Side-chain substitutions in a minibinder against Cmr5

The starting design is a helical minibinder of 72 residues that rests its first and third helices against Cmr5, a CRISPR type III-B/RAMP module-associated protein from Cyanophyceae. Every structure and every judgment of binding here comes from computation, not experiment.

Target sequence: MSLSAHEHIQEYLKTYKKQKLDKNDLTAVLRLSQHLRVFGLLSAVGYLNQANAQDNNEVRKRTVPVWESLLGQMVAVDKNQLSNKEELMTQIVEMTRNQPQEYMLNWRKSLLLANHWNFWARAYQED

Starting binder sequence: SRARSAAEALERLRIYVEIARGQRLNPREQRRVRRIRRRALRSGSAEEVERAIDRILEIALRASRRNWRRAQ

Predicted complex (target, then binder):
Amino acid sequence: MSLSAHEHIQEYLKTYKKQKLDKNDLTAVLRLSQHLRVFGLLSAVGYLNQANAQDNNEVRKRTVPVWESLLGQMVAVDKNQLSNKEELMTQIVEMTRNQPQEYMLNWRKSLLLANHWNFWARAYQED
Amino acid sequence: SRARSAAEALERLRIYVEIARGQRLNPREQRRVRRIRRRALRSGSAEEVERAIDRILEIALRASRRNWRRAQ
């Protein structure tokens, strides 16, 4: 699990052409941990897929890339191929309806992965 | 080959109750989930349990939509 979080951070940095995590990235991961614990995985995926005239919300702009990357890698068959936010919504809703045990496993995985991201994030922080 | 047994249906119900409770339900929703679960447990009917699951899932999905708006 800890090595998996390390790989996920590296893939995020590569995807967004960053060398280190900034304060907004770390805040986004903390928010994900809180959201998963309080509201659950289905709600987190719903947040990713919210689109409206308020898309210039600065909190969302800083949050969505981190959440999509972390959650997309969690559910992907191939760790190097991210599920995008629309694929995540489809997958998680279908799990909830048809494969509830798999949904619960993925929710648990997401909580653990977010905690391990927070642990490893110090190694990737900007100076 | 028989249809899903009452025991199997009850195990599914347990999981869906957990899913719903993980969506941070308001007190009214919490009471509804408890009431639905209780009636399903008393029914002895796999069909009634599956209907309860559908109702609980609907509650969970509605709560999920409300909760992600709070995360803004």
């Amino acid at each position: 699990m800890s090595l998996s979080a390390h790989e996920h951070i590296q893939e995020y940095l590569k995807t967004y052409k960053k060398q280190k995590l900034d304060k907004n990235d770390l805040t986004a991961v903390l928010r994900l941990s809180q959201h998963l614990r309080v509201f659950g995985l289905l709600s987190a995926v719903g947040y990713l897929n919210q689109a409206n005239a308020q898309d210039n919300n600065e909190v969302r702009k800083r949050t969505v890339p981190v959440w999509e990357s972390l959650l997309g890698q969690m559910v992907a068959v191939d760790k190097n191929q991210l599920s995008n936010k629309e694929e995540l919504m489809t997958q998680i809703v279908e799990m909830t309806r048809n494969q509830p045990q798999e949904y619960m496993l993925n929710w648990r995985k997401s909580l653990l992965l977010a905690n391990h991201w927070n642990f490893w994030a110090r190694a990737y922080q900007e100076d | 080959s028989r249809a899903r047994s009452a025991a199997e249906a009850l195990e599914r119900l347990r999981i869906y109750v957990e899913i719903a409770r993980g969506q941070r339900l308001n007190p009214r929703e919490q009471r509804r989930v408890r009431r639905i679960r209780r009636r399903a447990l008393r029914s002895g009917s796999a069909e009634e349990v599956e209907r309860a699951i559908d109702r609980i899932l609907e509650i969970a999905l509605r709560a999920s939509r409300r909760n992600w708006r709070r995360a803004q």

On the binder's first helix, Ile15, Glu18 and Ile19 cover a patch formed by target Pro100, Gln101, Tyr103 and Met104, while Tyr16 hydrogen-bonds to the backbone of target Thr96 and Arg97. The following loop passes target Val38 and Phe39. The third helix runs from target Arg97 past Leu42 and Ser43 to Tyr47 and Gln50. Each mutant is made from, and compared with, the best binder so far, called the parent.

Changing Arg24 to Ile gives a mutant that ranks lower. The loop arginine lies against target Val38 and Phe39, and although isoleucine might seem to suit these nonpolar neighbors, the mutant cannot be placed reliably. A short, branched side chain may fit the loop less well than a flexible one.

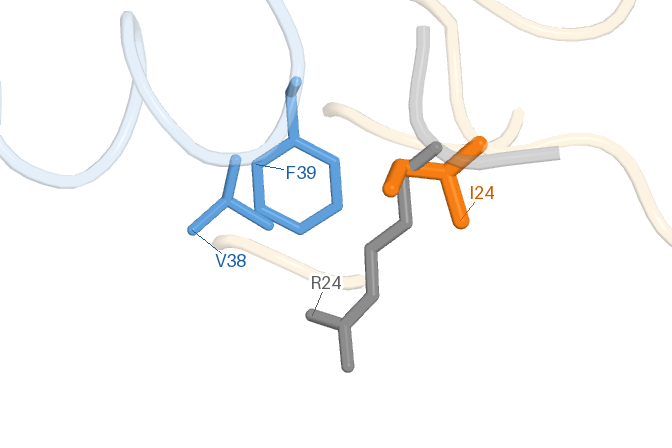
Arg24 to Ile, with the old side chain in gray, the new one in orange, and target Val38 and Phe39 in blue. Only one of the repeated predictions is pictured each time, with dashes for its possible hydrogen bonds; only those that persist from model to model count as bonds in the text.

Ile19 to Val with Gln23 to Val is inferior by the score. Ile19 nestles against target Pro100, Tyr103 and Met104, whereas Gln23 only grazes the surface. Valine may underfill the hydrophobic patch, but the mutant's placement is uncertain and either substitution could be responsible.

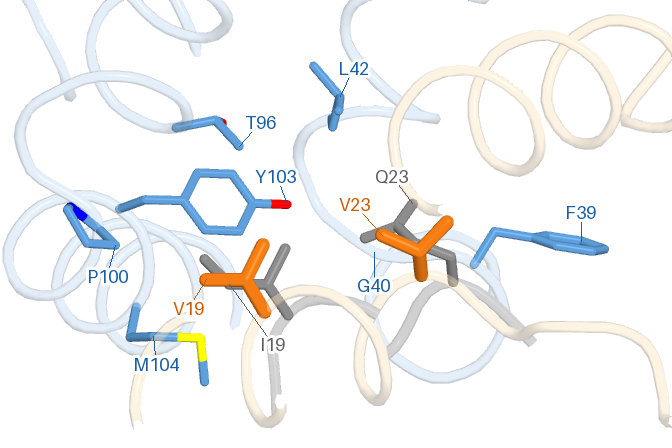
Ile19 to Val and Gln23 to Val, near target Phe39, Leu42, Pro100, Tyr103 and Met104.

Combining Gly22 to Trp with Trp68 to Phe lowers the rank. Gly22 scarcely meets the target, while Trp68 spreads over target Ser43, Gly46, Tyr47 and Gln50. With no dependable model of this complex, added bulk at one site cannot be separated from a smaller ring at the other.

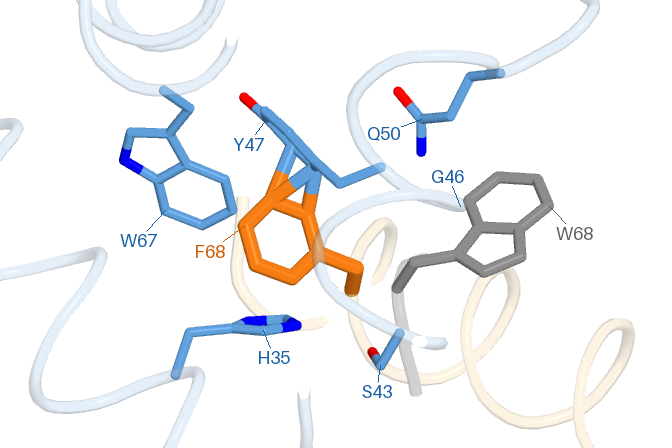
Trp68 to Phe, beside target Ser43, Gly46, Tyr47 and Gln50.

The mutant carrying Leu57 to His and Trp68 to Ala ranks higher and becomes the parent. Histidine keeps leucine's contact with target Arg97, and its polar ring adds packing and a hydrogen bond to Thr96. Alanine gives up much of tryptophan's packing, but touches target Gly46 and forms backbone hydrogen bonds to Ser43 and, newly, Gln50. Either substitution may supply the gain.

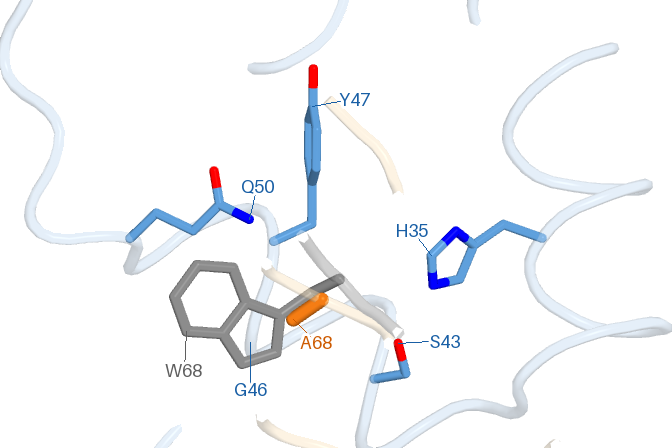
Trp68 to Ala, beside target Ser43, Gly46, Tyr47 and Gln50.

Together, Tyr16 to Leu, Ile19 to Pro and Arg24 to Ala rank far lower. No trustworthy arrangement emerges, but the chemistry suggests several costs. Leucine lacks the hydroxyl for bonding to the backbone of target Thr96 and Arg97, proline tends to break helices, and alanine has little reach toward target Val38 and Phe39.

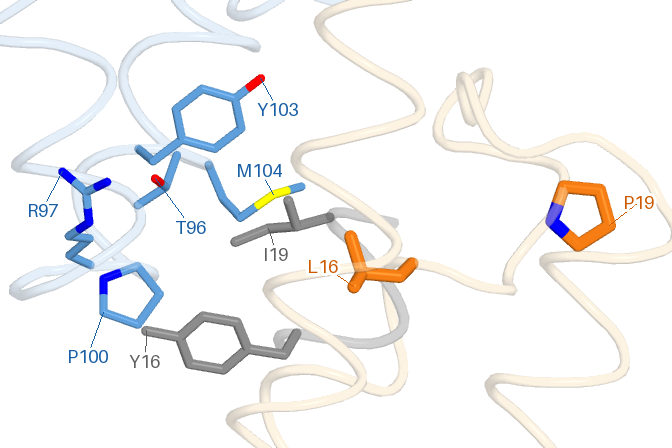
Tyr16 to Leu and Ile19 to Pro, overlaid on the parent's pose near target Thr96, Arg97, Pro100 and Met104.

Ser64 to Ala is superior by the score and is carried forward. Alanine keeps serine's packing against target Leu42 and Ser43 and adds a backbone hydrogen bond to Ser43. Binder Leu61 and Ala68 also pick up contacts with target Leu42 and Tyr47, respectively, suggesting that this small, helix-favoring residue seats the third helix better.

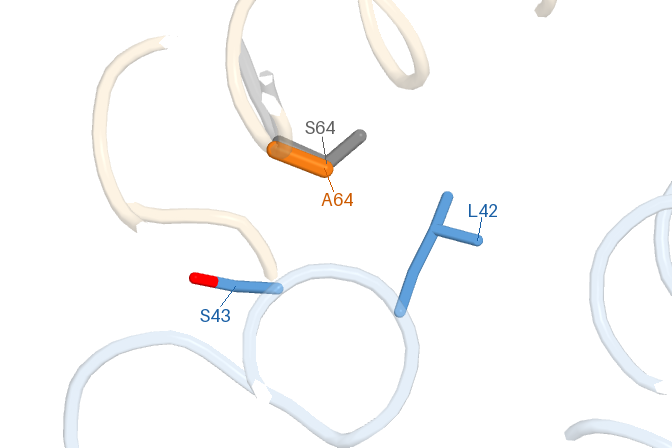
Ser64 to Ala, against target Leu42 and Ser43.

With Gly22 to Val and Asn67 to Gln, the design falls far below the parent. Asn67 normally rests on target Phe39, which Gly22 also brushes. Enlarging both might crowd that region, though the predicted complex is too uncertain to show it.

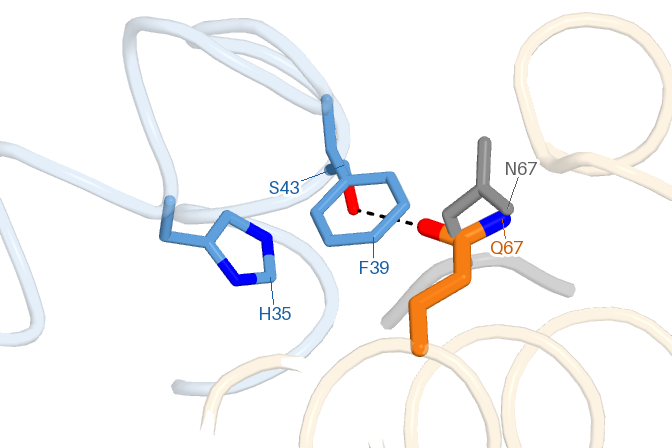
Asn67 to Gln, near target His35, Phe39 and Ser43.

A mutant with Ile15 to Met, Glu18 to Asp and Leu61 to Gly is greatly inferior. In the parent, Ile15 covers target Pro100 and Gln101, Glu18 meets Met104, and Leu61 meets Leu42. The mutant finds no well-defined position, plausibly because packing is disturbed on both helices, and aspartate and glycine are poor helix formers.

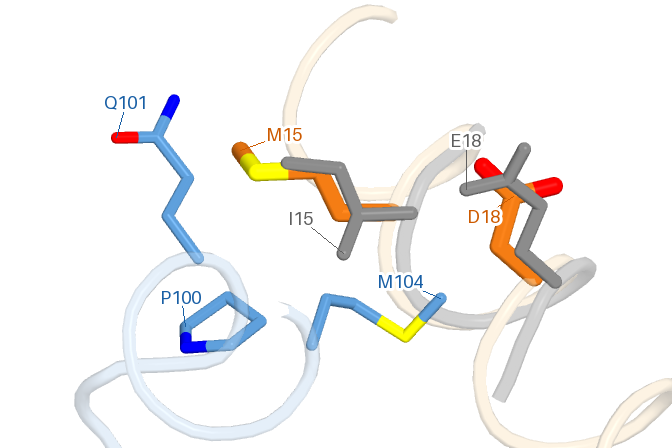
Ile15 to Met and Glu18 to Asp, facing target Pro100, Gln101 and Met104.

Introducing Ile15 to Lys, Ala64 to Tyr and Ala71 to Leu sends the rank far lower. Lysine brings charge to the contact with target Pro100, tyrosine needs much more room against Leu42 and Ser43, and leucine adds bulk beside Tyr47. Crowding at binder position 64 is a reasonable guess, but no reliable structure supports it.

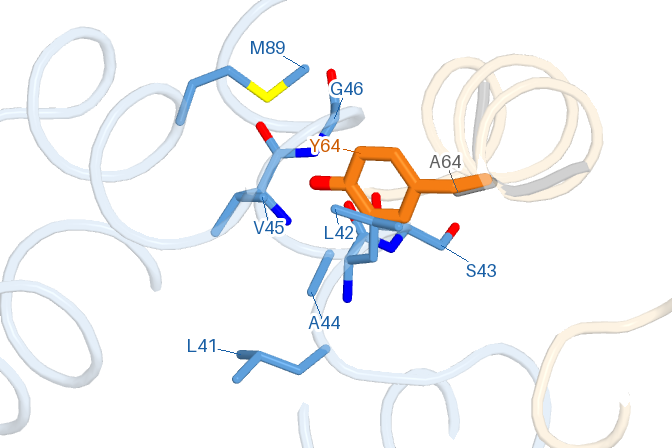
Ala64 to Tyr, overlaid on the parent's pose near target Leu42, Ser43 and Gly46.

Ile19 to Tyr paired with Gln72 to Thr ranks much lower. Gln72 now only skims target Tyr47, so suspicion falls on position 19, where a large ring may not fit against target Pro100, Tyr103 and Met104. The mutant's contacts are unresolved, however, and neither substitution is tested alone.

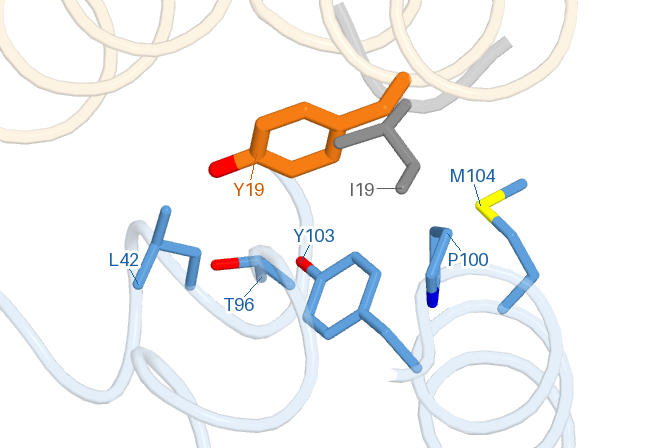
Ile19 to Tyr, among target Leu42, Pro100, Tyr103 and Met104.

Arg24 to Glu leaves the rank essentially unchanged, and the parent stays. Glutamate retains the contact with target Phe39 but loses Val38, while binder Ala71 gains a backbone hydrogen bond to target Arg31. Positive charge at position 24 thus appears dispensable.

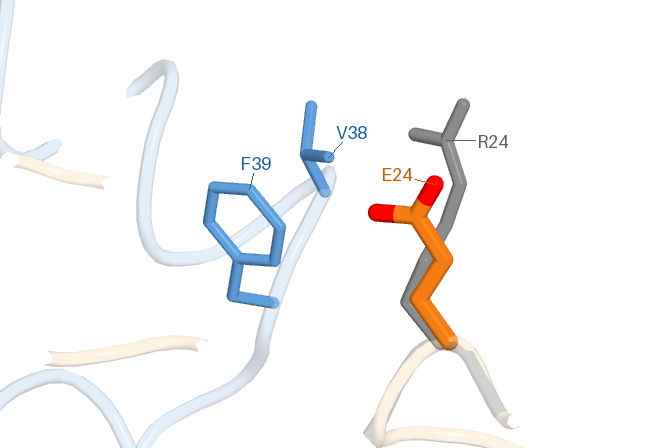
Arg24 to Glu, next to target Val38 and Phe39.

The single substitution Gln23 to Lys is far inferior by the score. In the current parent, glutamine hydrogen-bonds to target Tyr103; with lysine, the binder has no convincing placement. The site may disfavor a longer, positively charged side chain that cannot accept hydrogen bonds.

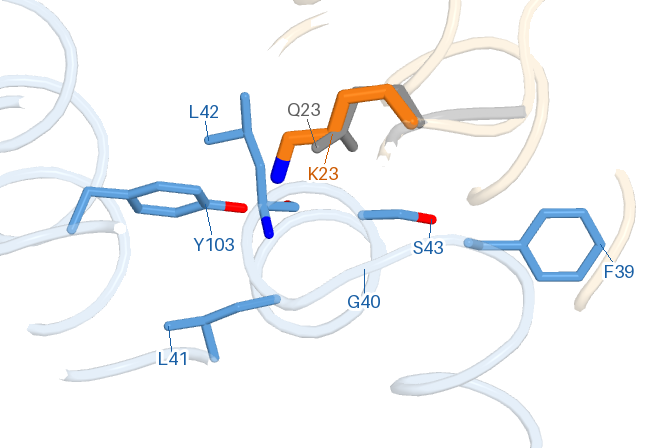
Gln23 to Lys, overlaid on the parent's pose near target Gly40, Leu41, Leu42, Ser43 and Tyr103.

Gly22 to Phe with Gln72 to Asn ranks far lower. Both sites previously made little contact. Now phenylalanine lies on target Met104 and Trp107, and asparagine touches Tyr47 and hydrogen-bonds to Gln50. Binder Gln23 loses its bond to target Tyr103, but the contacts do not readily explain so large a drop.

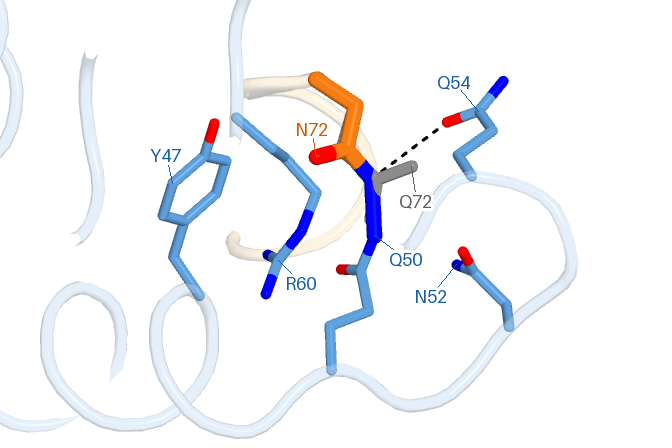
Gln72 to Asn, near target Tyr47 and Gln50.

After Gln72 to Tyr, the design is about level with the parent, which is retained. Tyrosine trades a glancing contact with target Tyr47 for packing on target Arg31 and Trp67, with no evident benefit to predicted binding.

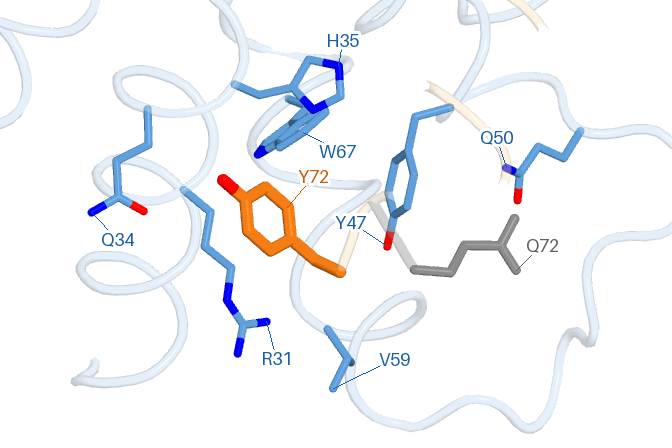
Gln72 to Tyr, near target Arg31, Tyr47 and Trp67.

Ala68 to Arg proves much inferior. Alanine sits against target Gly46 and Tyr47, its backbone bonded to Ser43, whereas the arginine mutant cannot be positioned with confidence. Tryptophan occupied this site at the start, so charge or shape may matter more than size alone.

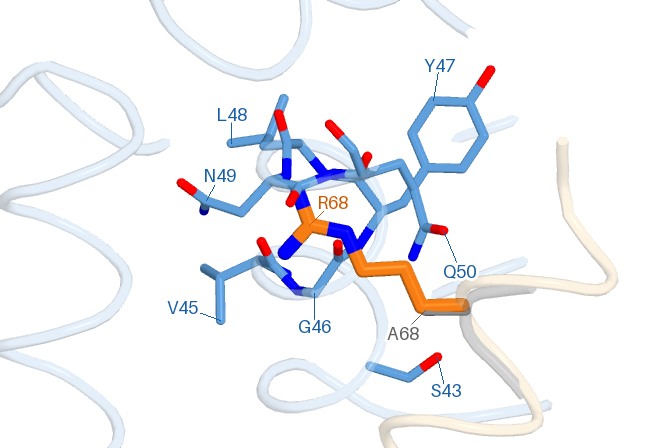
Ala68 to Arg, overlaid on the parent's pose near target Ser43, Gly46, Tyr47 and Gln50.

The combination of Arg24 to Lys, Arg69 to Glu and Gln72 to Asp ranks higher, and all three pass into the parent. Lysine preserves the packing on target Val38 and Phe39, and position 69 still only brushes Gln50. Aspartate, where glutamine was hardly engaged, forms a salt bridge with target Arg31 and hydrogen bonds to target Tyr47 and Asn57. It is the likeliest contributor, although no mutant isolates it.

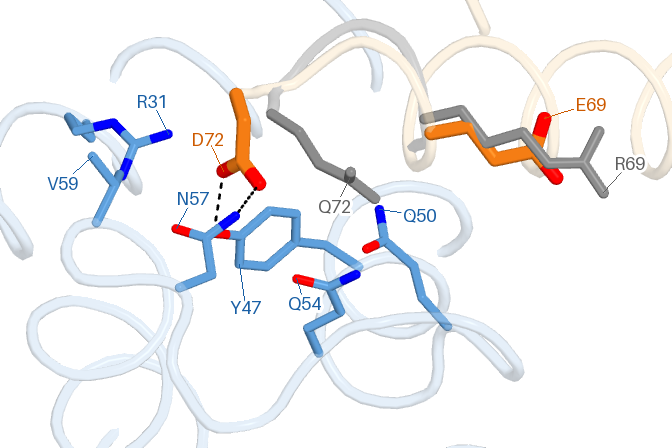
Gln72 to Asp and Arg69 to Glu, with target Arg31, Tyr47, Gln50 and Asn57.

Gln23 to Glu with Glu58 to Ala is superior by the score, and both are kept. Position 58 makes no lasting target contact in either form. Gln23 in this parent rests on target Leu42; glutamate also touches Gly40 and hydrogen-bonds to the backbone of Leu41, Leu42 and Ser43 and to the Ser43 side chain. These residues begin a target helix, where exposed amide groups suit a negative charge, which could also explain the result with lysine. Elsewhere, binder Glu18 packs against target Met104 and Lys24 gains a backbone-to-backbone bond with Phe39, while binder Ala64 and Ala68 lose their bonds to Ser43.

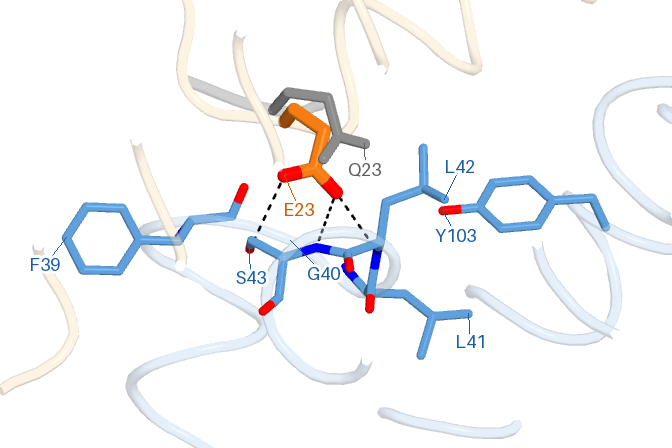
Gln23 to Glu, beside target Gly40, Leu41, Leu42 and Ser43.

Gly22 to Thr ranks higher and is adopted. Where glycine barely reached the surface, threonine packs against target Met104 and Trp107, probably filling a gap. Phenylalanine reached the same residues, and valine is similar in size, yet their mutants ranked far lower. Each carried a second substitution and had an earlier parent, so threonine's particular advantage remains unclear.

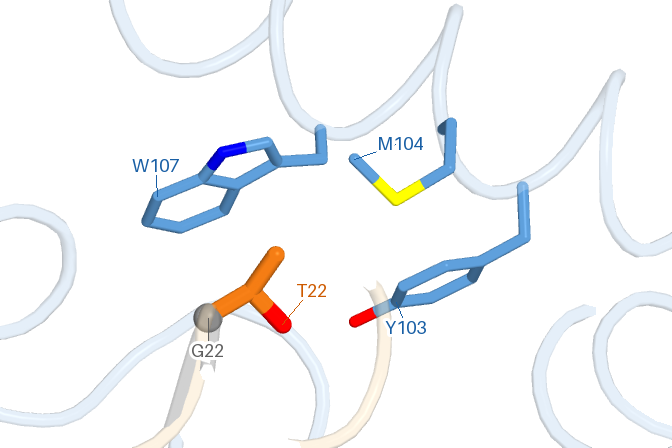
Gly22 to Thr, facing target Tyr103, Met104 and Trp107.

This last mutant is the best design overall, ranking far higher than the start, with a confidently predicted interface. It carries Thr22, Glu23, Lys24, His57, Ala58, Ala64, Ala68, Glu69 and Asp72.

Final binder sequence: SRARSAAEALERLRIYVEIARTEKLNPREQRRVRRIRRRALRSGSAEEVERAIDRIHAIALRAARRNAERAD

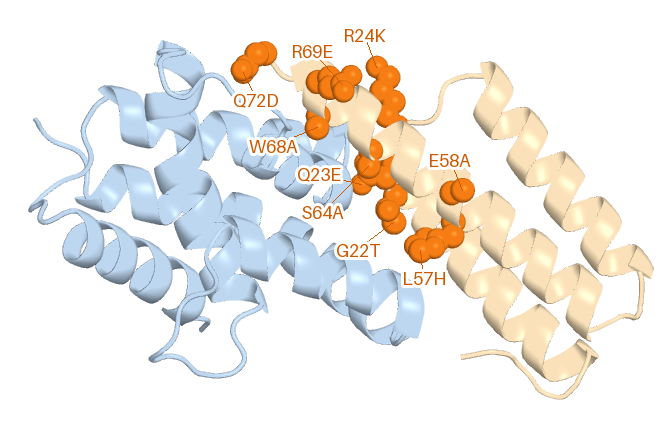
The final complex, with the target in pale blue, the binder in pale orange, and side chains that differ from the start as orange spheres.

The predictions favor a binder that keeps hydrophobic Ile15 and Ile19, along with Glu18, on the target patch around Pro100 and Met104, and offers hydrogen bonds from Tyr16 and His57 near target Thr96. They favor a modest threonine at 22 beside target Trp107, a carboxylate at 23 for the helix beginning at target Leu41, and a flexible side chain of either charge at 24. Along the third helix, the preferred pattern is Leu61 on target Leu42, Asn67 on target Phe39, small alanines at 64, 68 and 71, and aspartate at 72 facing target Arg31.

The clearest things to avoid are lysine at 23, arginine at 68 and isoleucine at 24. Replacing Ile15 or Ile19, putting proline or glycine in the contacting helices, and adding large rings at 22 or 64 also look unfavorable, although that evidence comes only from combined substitutions.